Student: The target is a bacterial acyl-CoA thioesterase: MLMAVHRFAYRIPLYETDMGQAVYHGNYFHFFELAREACLREIGFPYPRLVAQKLHLAIVEAHCCYRQSLTYNEEIEIISTILQIKSRSLKFRQQLVKSASGQLATDIHLTMVCINADGKPVALPPEFRAQLEAWQGQAELP

The starting nanobody is: QVQLVETGGGLVQPGGSLRLSCTASGFDVEDYIMTWYRQAPGKQRELVAVILAGDDRANYTDSVRGRFTISRDNTKNMVYLQMNSLKPEDTAVYYCNVISNKSWGQGTQVTVSS

Structure prediction before any mutation:
Amino acid sequence: MLMAVHRFAYRIPLYETDMGQAVYHGNYFHFFELAREACLREIGFPYPRLVAQKLHLAIVEAHCCYRQSLTYNEEIEIISTILQIKSRSLKFRQQLVKSASGQLATDIHLTMVCINADGKPVALPPEFRAQLEAWQGQAELP
Amino acid sequence: QVQLVETGGGLVQPGGSLRLSCTASGFDVEDYIMTWYRQAPGKQRELVAVILAGDDRANYTDSVRGRFTISRDNTKNMVYLQMNSLKPEDTAVYYCNVISNKSWGQGTQVTVSS
């Protein structure tokens, strides 16, 4: 199965950096989250629809490789793909590149579990899963 | 310095096959998201295929899905585009690039004509 890819452009704001220098490694997760939310919005199931059903996608595992630092005002692009869709979970791959060179700066694998208001794992909503699978099966390059 | 050289283009009949090659120097193709683009006469350059960094996972534009395959050989530092079941509408100059790079090589001409 060929994977869909989502491209998200972003410019690093000053507040994400330490005194105008490099981005703190924890702050990269802000960028990845913005990219995932943009992806869900574009496939037709924005994250607020999960929130309205009192559901959340909790990150239960993250494996992040930091290859290059990022600085204020740098333009980046995050390439997001879904590696796996299960009953209660999905796995994202997100590769962050510097727009000027295409150089891979950060590569992350995320496993997310759908949880209810009590924090218990539950099935992905059927319409959410259907939108993810439709995107994956009919994906076009941007 | 990043350099990419495309080869393997040519004239083929409809239904034929070609394999394009992209030789990279100055960087390791394993560490970059690599792409193939094409540009037909009078048209804008369009993305055809992408392969993720450090991974063999790929995606394609709908018009080539199932016919074209992007791959890489990290030991030779090369990227390939295998093109099968070629159609006249595949006629274009094909370019290899890193996903966000704005500099282009000369490309390689593919002409599909009966």
């Amino acid at each position: 199965m060929l994977m869909a890819v989502h491209r998200f452009a972003y410019r690093i704001p000053l507040y994400e950096t330490d005194m105008g220098q490099a981005v703190y490694h924890g702050n990269y997760f802000h960028f990845f989250e913005l990219a995932r939310e943009a992806c869900l919005r574009e496939i037709g199931f924005p994250y607020p629809r999960l929130v309205a059903q009192k559901l959340h996608l909790a990150i239960v595992e993250a494996h992040c490789c930091y290859r290059q630092s990022l600085t204020y005002n740098e333009e980046i692009e995050i390439i997001s793909t879904i590696l796996q869709i299960k009953s209660r979970s999905l796995k994202f791959r997100q590769q962050l590149v510097k727009s000027a060179s295409g150089q891979l700066a950060t590569d992350i694998h995320l496993t997310m579990v759908c949880i209810n208001a009590d924090g218990k794992p539950v099935a992905l909503p059927p319409e959410f899963r259907a939108q993810l699978e439709a995107w994956q099966g009919q994906a076009e390059l941007p | 310095q990043v350099q990419l050289v495309e080869t393997g283009g040519g004239l083929v009949q409809p239904g034929g096959s070609l394999r394009l090659s992209c030789t990279a120097s100055g960087f390791d193709v394993e560490d970059y998201i690599m792409t193939w683009y094409r540009q037909a006469p009078g048209k804008q350059r369009e993305l055809v295929a992408v392969i993720l960094a450090g991974d063999d996972r790929a995606n394609y534009t709908d018009s080539v899905r199932g016919r074209f395959t992007i791959s890489r050989d990290n030991t030779k530092n090369m990227v390939y585009l295998q093109m099968n079941s070629l159609k006249p509408e595949d006629t274009a100059v094909y370019y290899c690039n890193v996903i966000s790079n704005k500099s282009w090589g000369q490309g390689t001409q593919v002409t599909v004509s009966s």

Every structure and binding effect discussed here is computed, not measured.

If we swap in Ala58Ser/Ser100Tyr, numbering sequentially along each chain, does the binder hold on any differently?

Tutor: Yes, it is predicted to lose much of its hold. Originally, binder Ala58 pairs backbone to backbone with target Met3, while Ser100 hydrogen-bonds to target Glu77 and rests against Ser99. The candidate has no reliable pose. Tyrosine may be too bulky here, though either substitution could be responsible.

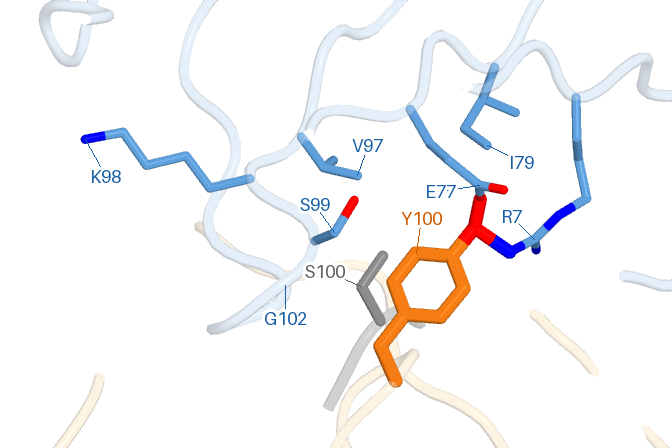
Ser100Tyr near target Glu77 and Ser99, with the old side chain gray, the new one orange and target residues blue. Only one of the repeated predictions is pictured each time, with dashes for its possible hydrogen bonds; only those that persist from model to model count as bonds in the text.

Student: Would you classify binding with Ile33Leu/Ile99Leu as increased, decreased or unchanged?

Tutor: Sharply decreased, in the prediction. Both binder isoleucines lie against target Ile79 and Val97, and with leucines no convincing complex emerges. Leucine is similarly hydrophobic but branches farther from the backbone, which suggests that shape matters on this patch.

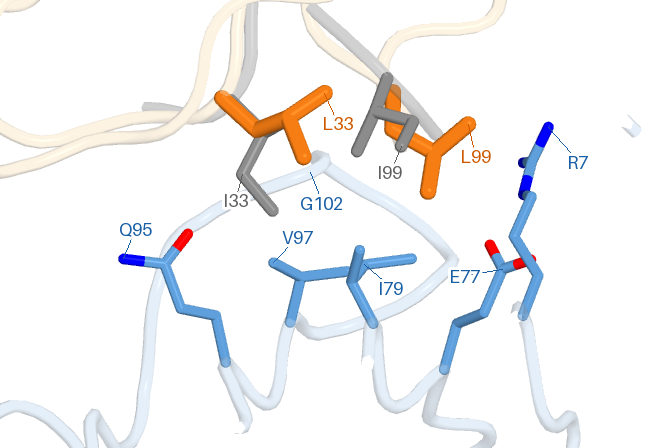
Ile33Leu/Ile99Leu laid onto the earlier pose, beside target Ile79 and Val97.

Student: Does Tyr32Asp/Arg57Ser lose or gain affinity?

Tutor: It loses predicted affinity. Binder Tyr32 leans on target Gly102 and Gln103; aspartate trades that for a hydrogen bond to the target's Leu104 backbone. Binder Arg57 touches target Met3 and Leu83, whereas serine makes no lasting contact. Binder Ile33 and Val50 also lose some packing, so reduced surface contact plausibly explains the decline.

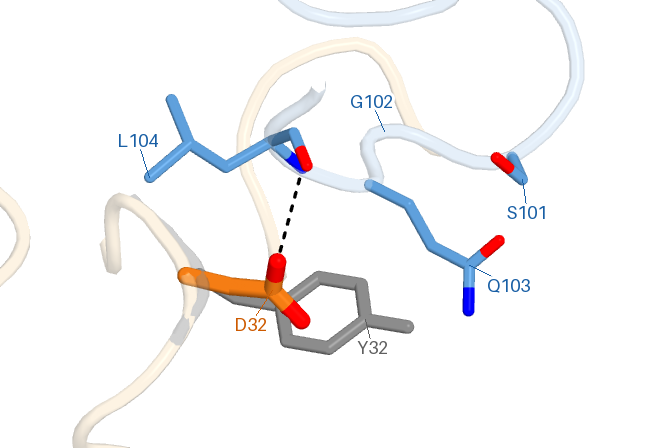
Tyr32Asp beside target Gly102, Gln103 and Leu104.

Student: Is binding preserved with Asp55Glu/Ser100Leu?

Tutor: No, modelled binding is greatly reduced, and the binder's placement becomes uncertain. Its Asp55 forms a salt bridge with target Arg93. Glutamate keeps the charge but may overreach, while leucine cannot reproduce Ser100's hydrogen bond to target Glu77.

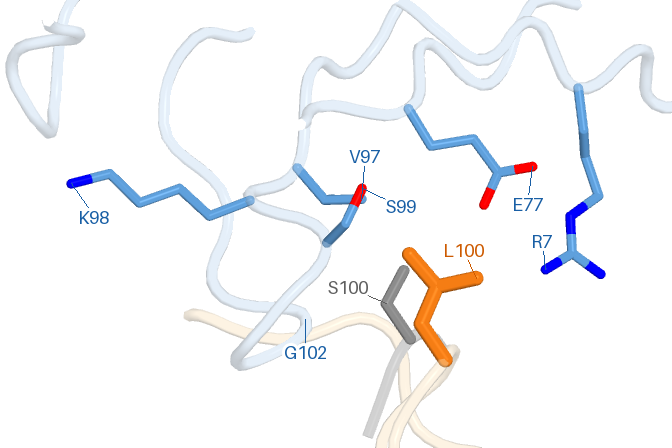
Ser100Leu among target Glu77, Ser99 and Gly102.

Student: Does binding survive Tyr32Asp/Ile33Gln intact?

Tutor: No, it is predicted to weaken severely, leaving no trustworthy pose. Binder Tyr32 covers target Gly102 and Gln103, and Ile33 sits on target Ile79, Gln95 and Val97. A polar glutamine probably suits that largely hydrophobic patch poorly, although its effect is not isolated.

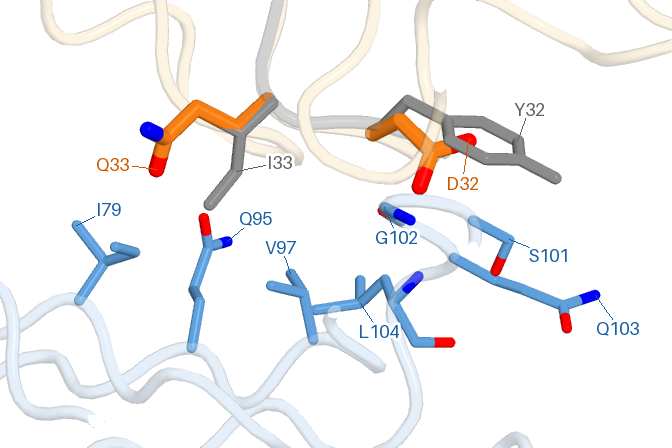
Tyr32Asp/Ile33Gln laid onto the earlier pose, near target Ile79, Val97 and Gln103.

Student: With Asn59Asp/Ile99Val swapped in, does the binder hold on differently?

Tutor: Yes, its computed hold is weaker. Binder Ile99 reaches target Arg7, Ile79 and Val97, but the shorter valine keeps only Val97. At binder position 59, the hydrogen bond moves from the target's Met3 backbone to that of Ala4. The pose shifts, and binder Leu47 and Val50 leave target Leu141. Lost packing may be the cost. The starting sequence remains the working design.

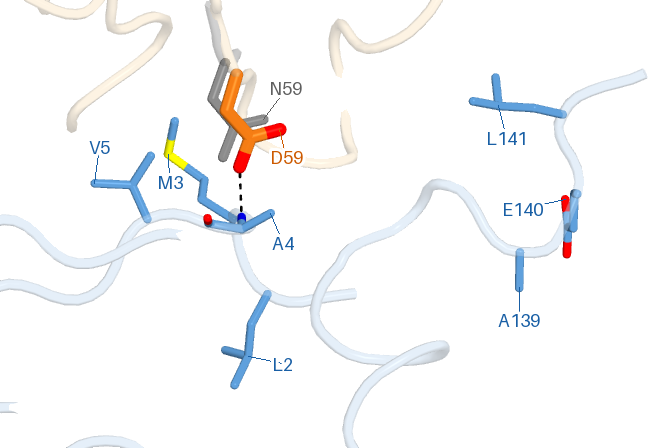
Asn59Asp near target Met3, Ala4, Val5 and Leu141.

Student: Is binding increased, decreased or unchanged by Tyr32Met/Ser100Thr?

Tutor: Increased, by prediction, and this candidate becomes the working design. Binder Met32 keeps tyrosine's contacts with target Gly102 and Gln103. Thr100 gives up serine's hydrogen bond to target Glu77, but nestles against Glu77 and Ser99 and hydrogen-bonds to the target backbone at Ser99 and Gly102. Binder Tyr60 loses touch with target Leu2. Threonine may fit more snugly by adding a methyl while keeping a hydroxyl, but methionine could share the credit.

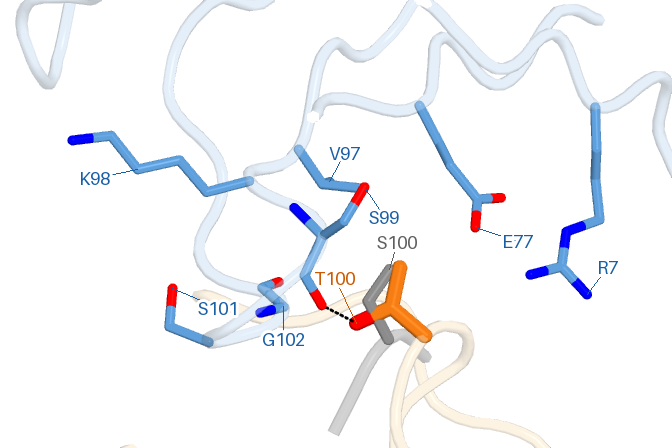
Ser100Thr with target Glu77, Ser99 and Gly102.

Student: Does Asp31Phe/Asp55Asn gain or lose affinity against the working design?

Tutor: It loses a great deal of predicted affinity, with no dependable pose. Binder Asp31 makes a backbone hydrogen bond with target Leu104, which a bulky ring might disturb. Neutral asparagine also cannot maintain Asp55's salt bridge to target Arg93.

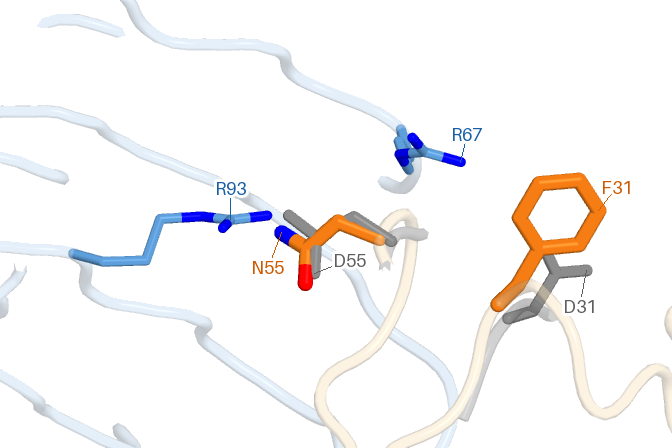
Asp31Phe/Asp55Asn laid onto the earlier pose, with target Arg67 and Arg93.

Student: Is binding preserved in the Asp31Gln/Thr100Gln candidate?

Tutor: No, it is expected to fall steeply, and no clear binding arrangement emerges. Binder Asp31 bonds to target Leu104 through its backbone, which glutamine could in principle also do. Thr100, however, fits closely against target Ser99 and Gly102, where a longer side chain may not.

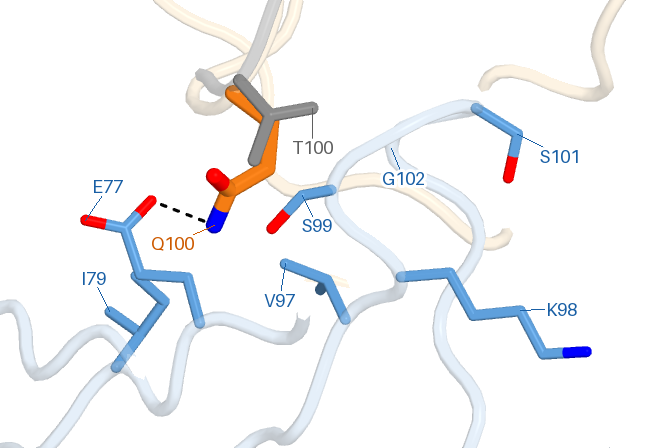
Thr100Gln beside target Glu77, Ser99 and Gly102.

Student: Does binding come through Leu52Arg/Val98Thr intact?

Tutor: No, it weakens drastically in the model, with no credible pose. Binder Leu52 only grazes the target around Thr81, Arg93 and Gln95, and Val98 just brushes target Ser101 and Gly102, so lost contacts explain little. One possibility is repulsion between the new arginine and target Arg93.

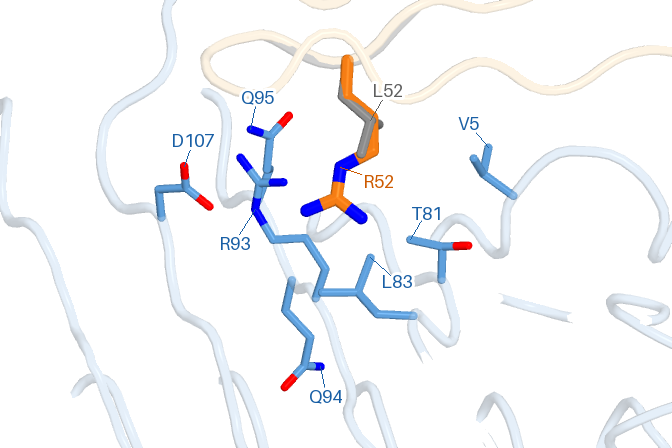
Leu52Arg laid onto the earlier pose, near target Thr81, Arg93 and Gln95.

Student: If we swap in Met32Leu/Thr100Pro, does the binder's hold change?

Tutor: Yes, the predicted hold is far weaker, and the pose is unresolved. Proline removes binder Thr100's hydroxyl and constrains the loop, which could undo the hydrogen bonds to target Ser99 and Gly102. Branched leucine might also lie less easily than methionine across target Gly102 and Gln103.

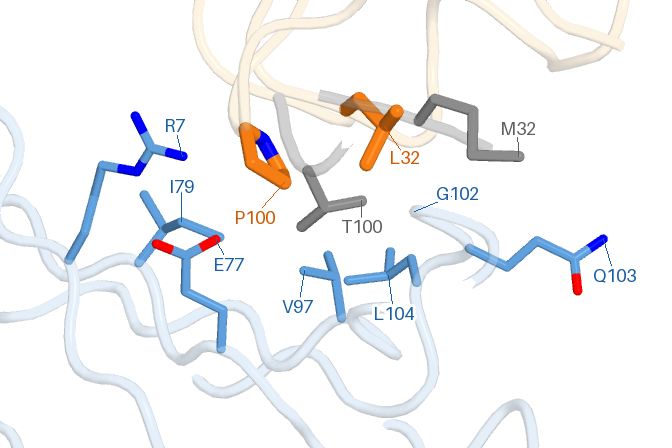
Met32Leu/Thr100Pro with target Glu77, Gly102 and Gln103.

Student: How would you classify binding with Asn59Asp/Ile99Asp: increased, decreased or unchanged?

Tutor: Greatly decreased, as computed, with no settled placement. Binder Asn59 hydrogen-bonds to the target backbone at Met3 and Ala4, while Ile99 presses against target Arg7 and Ile79. Even with that arginine nearby, burying a charge in place of isoleucine is probably costly. Both candidates containing Asn59Asp also alter position 99, so its own effect is unknown.

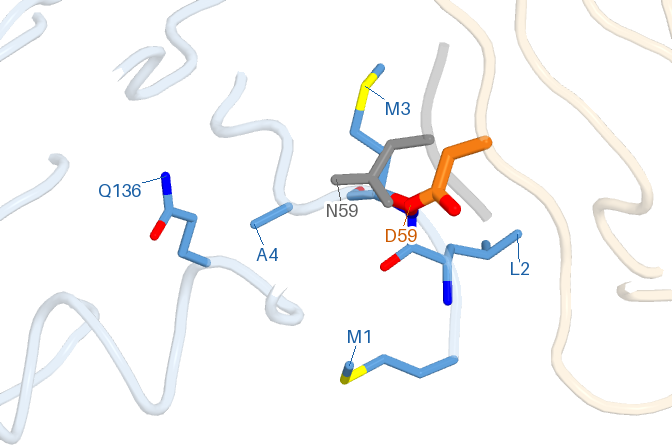
Asn59Asp near target Met3, Ala4 and Gln136.

Student: Does Gly54Leu/Asn59Arg lose or gain affinity?

Tutor: It gains predicted affinity, and both substitutions enter the working design. Binder Gly54 has no stable contact, whereas leucine reaches target Arg67, Leu104 and Asp107. Arg59 replaces asparagine's hydrogen bonds with one to the target's Ile82 backbone, and lies along target Met3, Ala4, Val5 and Thr81. Binder Leu47 also picks up target Met3. Both longer side chains appear to fill unused space, and either could drive the gain.

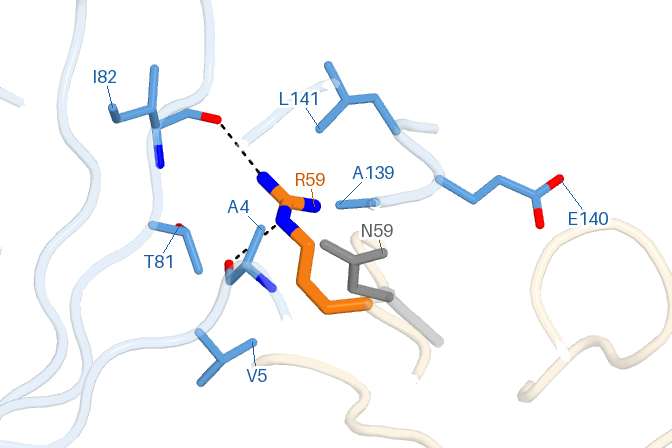
Asn59Arg among target Ala4, Val5, Thr81 and Ile82.

Student: Is binding preserved with Asp31Asn/Arg57Val?

Tutor: Preserved and improved, the prediction says, so both are carried forward. Binder Asp31 by now only skims target Arg67 and Leu104, and Asn31 restores the backbone hydrogen bond with Leu104. Val57 keeps the contact with target Leu83 while removing a positive charge near target Arg93. Serine removes that charge too but loses the contact, so relieving repulsion while retaining packing may be what helps. Elsewhere, binder Leu52 settles against target Gln95 and Arg59 now hydrogen-bonds to target Thr81, though binder Val50 leaves target Val5 and Thr100 loses its bond to target Gly102.

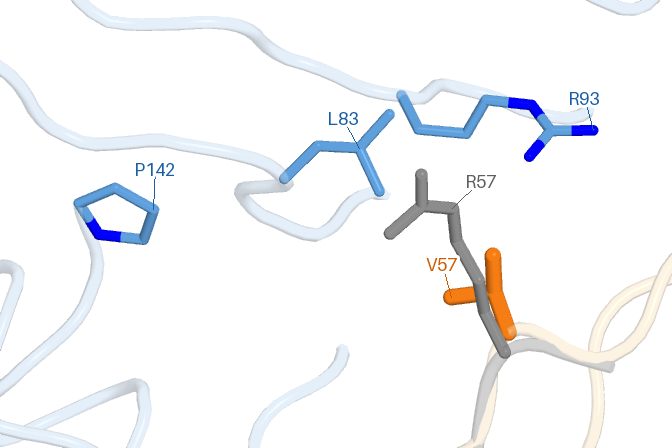
Arg57Val beside target Leu83 and Arg93.

Student: Does binding survive Leu52Arg/Arg59Leu intact?

Tutor: No, modelled binding weakens greatly. Binder Arg52 trades leucine's contact with target Gln95 for a hydrogen bond to Thr81, but sits against the target's like-charged Arg93. Leu59 touches target Met3, Val5 and Ala139, yet cannot make arginine's hydrogen bonds to Thr81, Ile82 and Gln136. Binder Asn31 and Ala53 also let go of target Leu104, and Ile33 of target Val97. Repulsion and lost hydrogen bonds may both contribute.

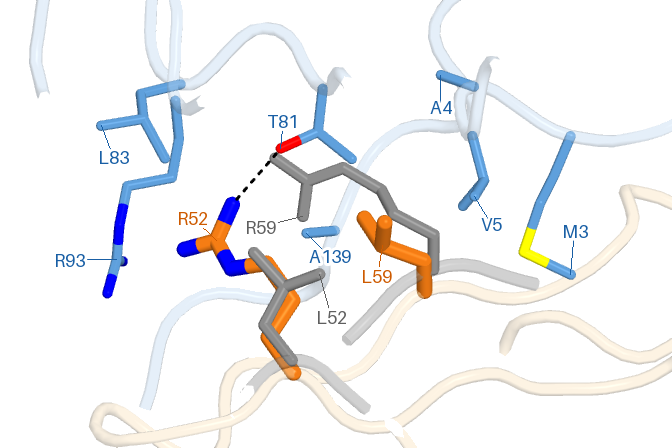
Leu52Arg/Arg59Leu with target Met3, Val5, Thr81 and Arg93.

Student: Which design is best overall?

Tutor: The one carrying Asp31Asn/Tyr32Met/Gly54Leu/Arg57Val/Asn59Arg/Ser100Thr, which is predicted to bind far better than the start and has a confidently modelled interface.

Its sequence is: QVQLVETGGGLVQPGGSLRLSCTASGFDVENMIMTWYRQAPGKQRELVAVILALDDVARYTDSVRGRFTISRDNTKNMVYLQMNSLKPEDTAVYYCNVITNKSWGQGTQVTVSS

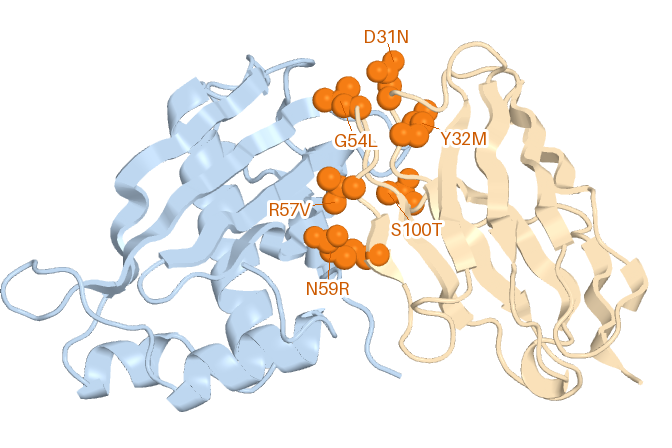
The whole final complex, with the target pale blue, the binder pale orange and side chains that differ from the start as orange spheres.

Student: What does this target want from a binder?

Tutor: Substitutions come in pairs here, so individual preferences are inferences. The predictions favor isoleucines at binder positions 33 and 99, over the hydrophobic patch around target Ile79, and a small hydroxyl-bearing residue such as threonine at 100. Around target Arg93, they favor aspartate at binder position 55 for the salt bridge, with uncharged, hydrophobic side chains at 52 and 57.

They also favor extending the interface, with binder Leu54 reaching target Leu104 and binder Arg59 hydrogen-bonding to target Thr81, Ile82 and Gln136. Binder Asn31 and Met32 follow the target loop from Gly102 to Leu104.

They disfavor large side chains or proline at binder position 100, polar or reshaped replacements for the isoleucines, aspartate at 32, and positive charge beside target Arg93.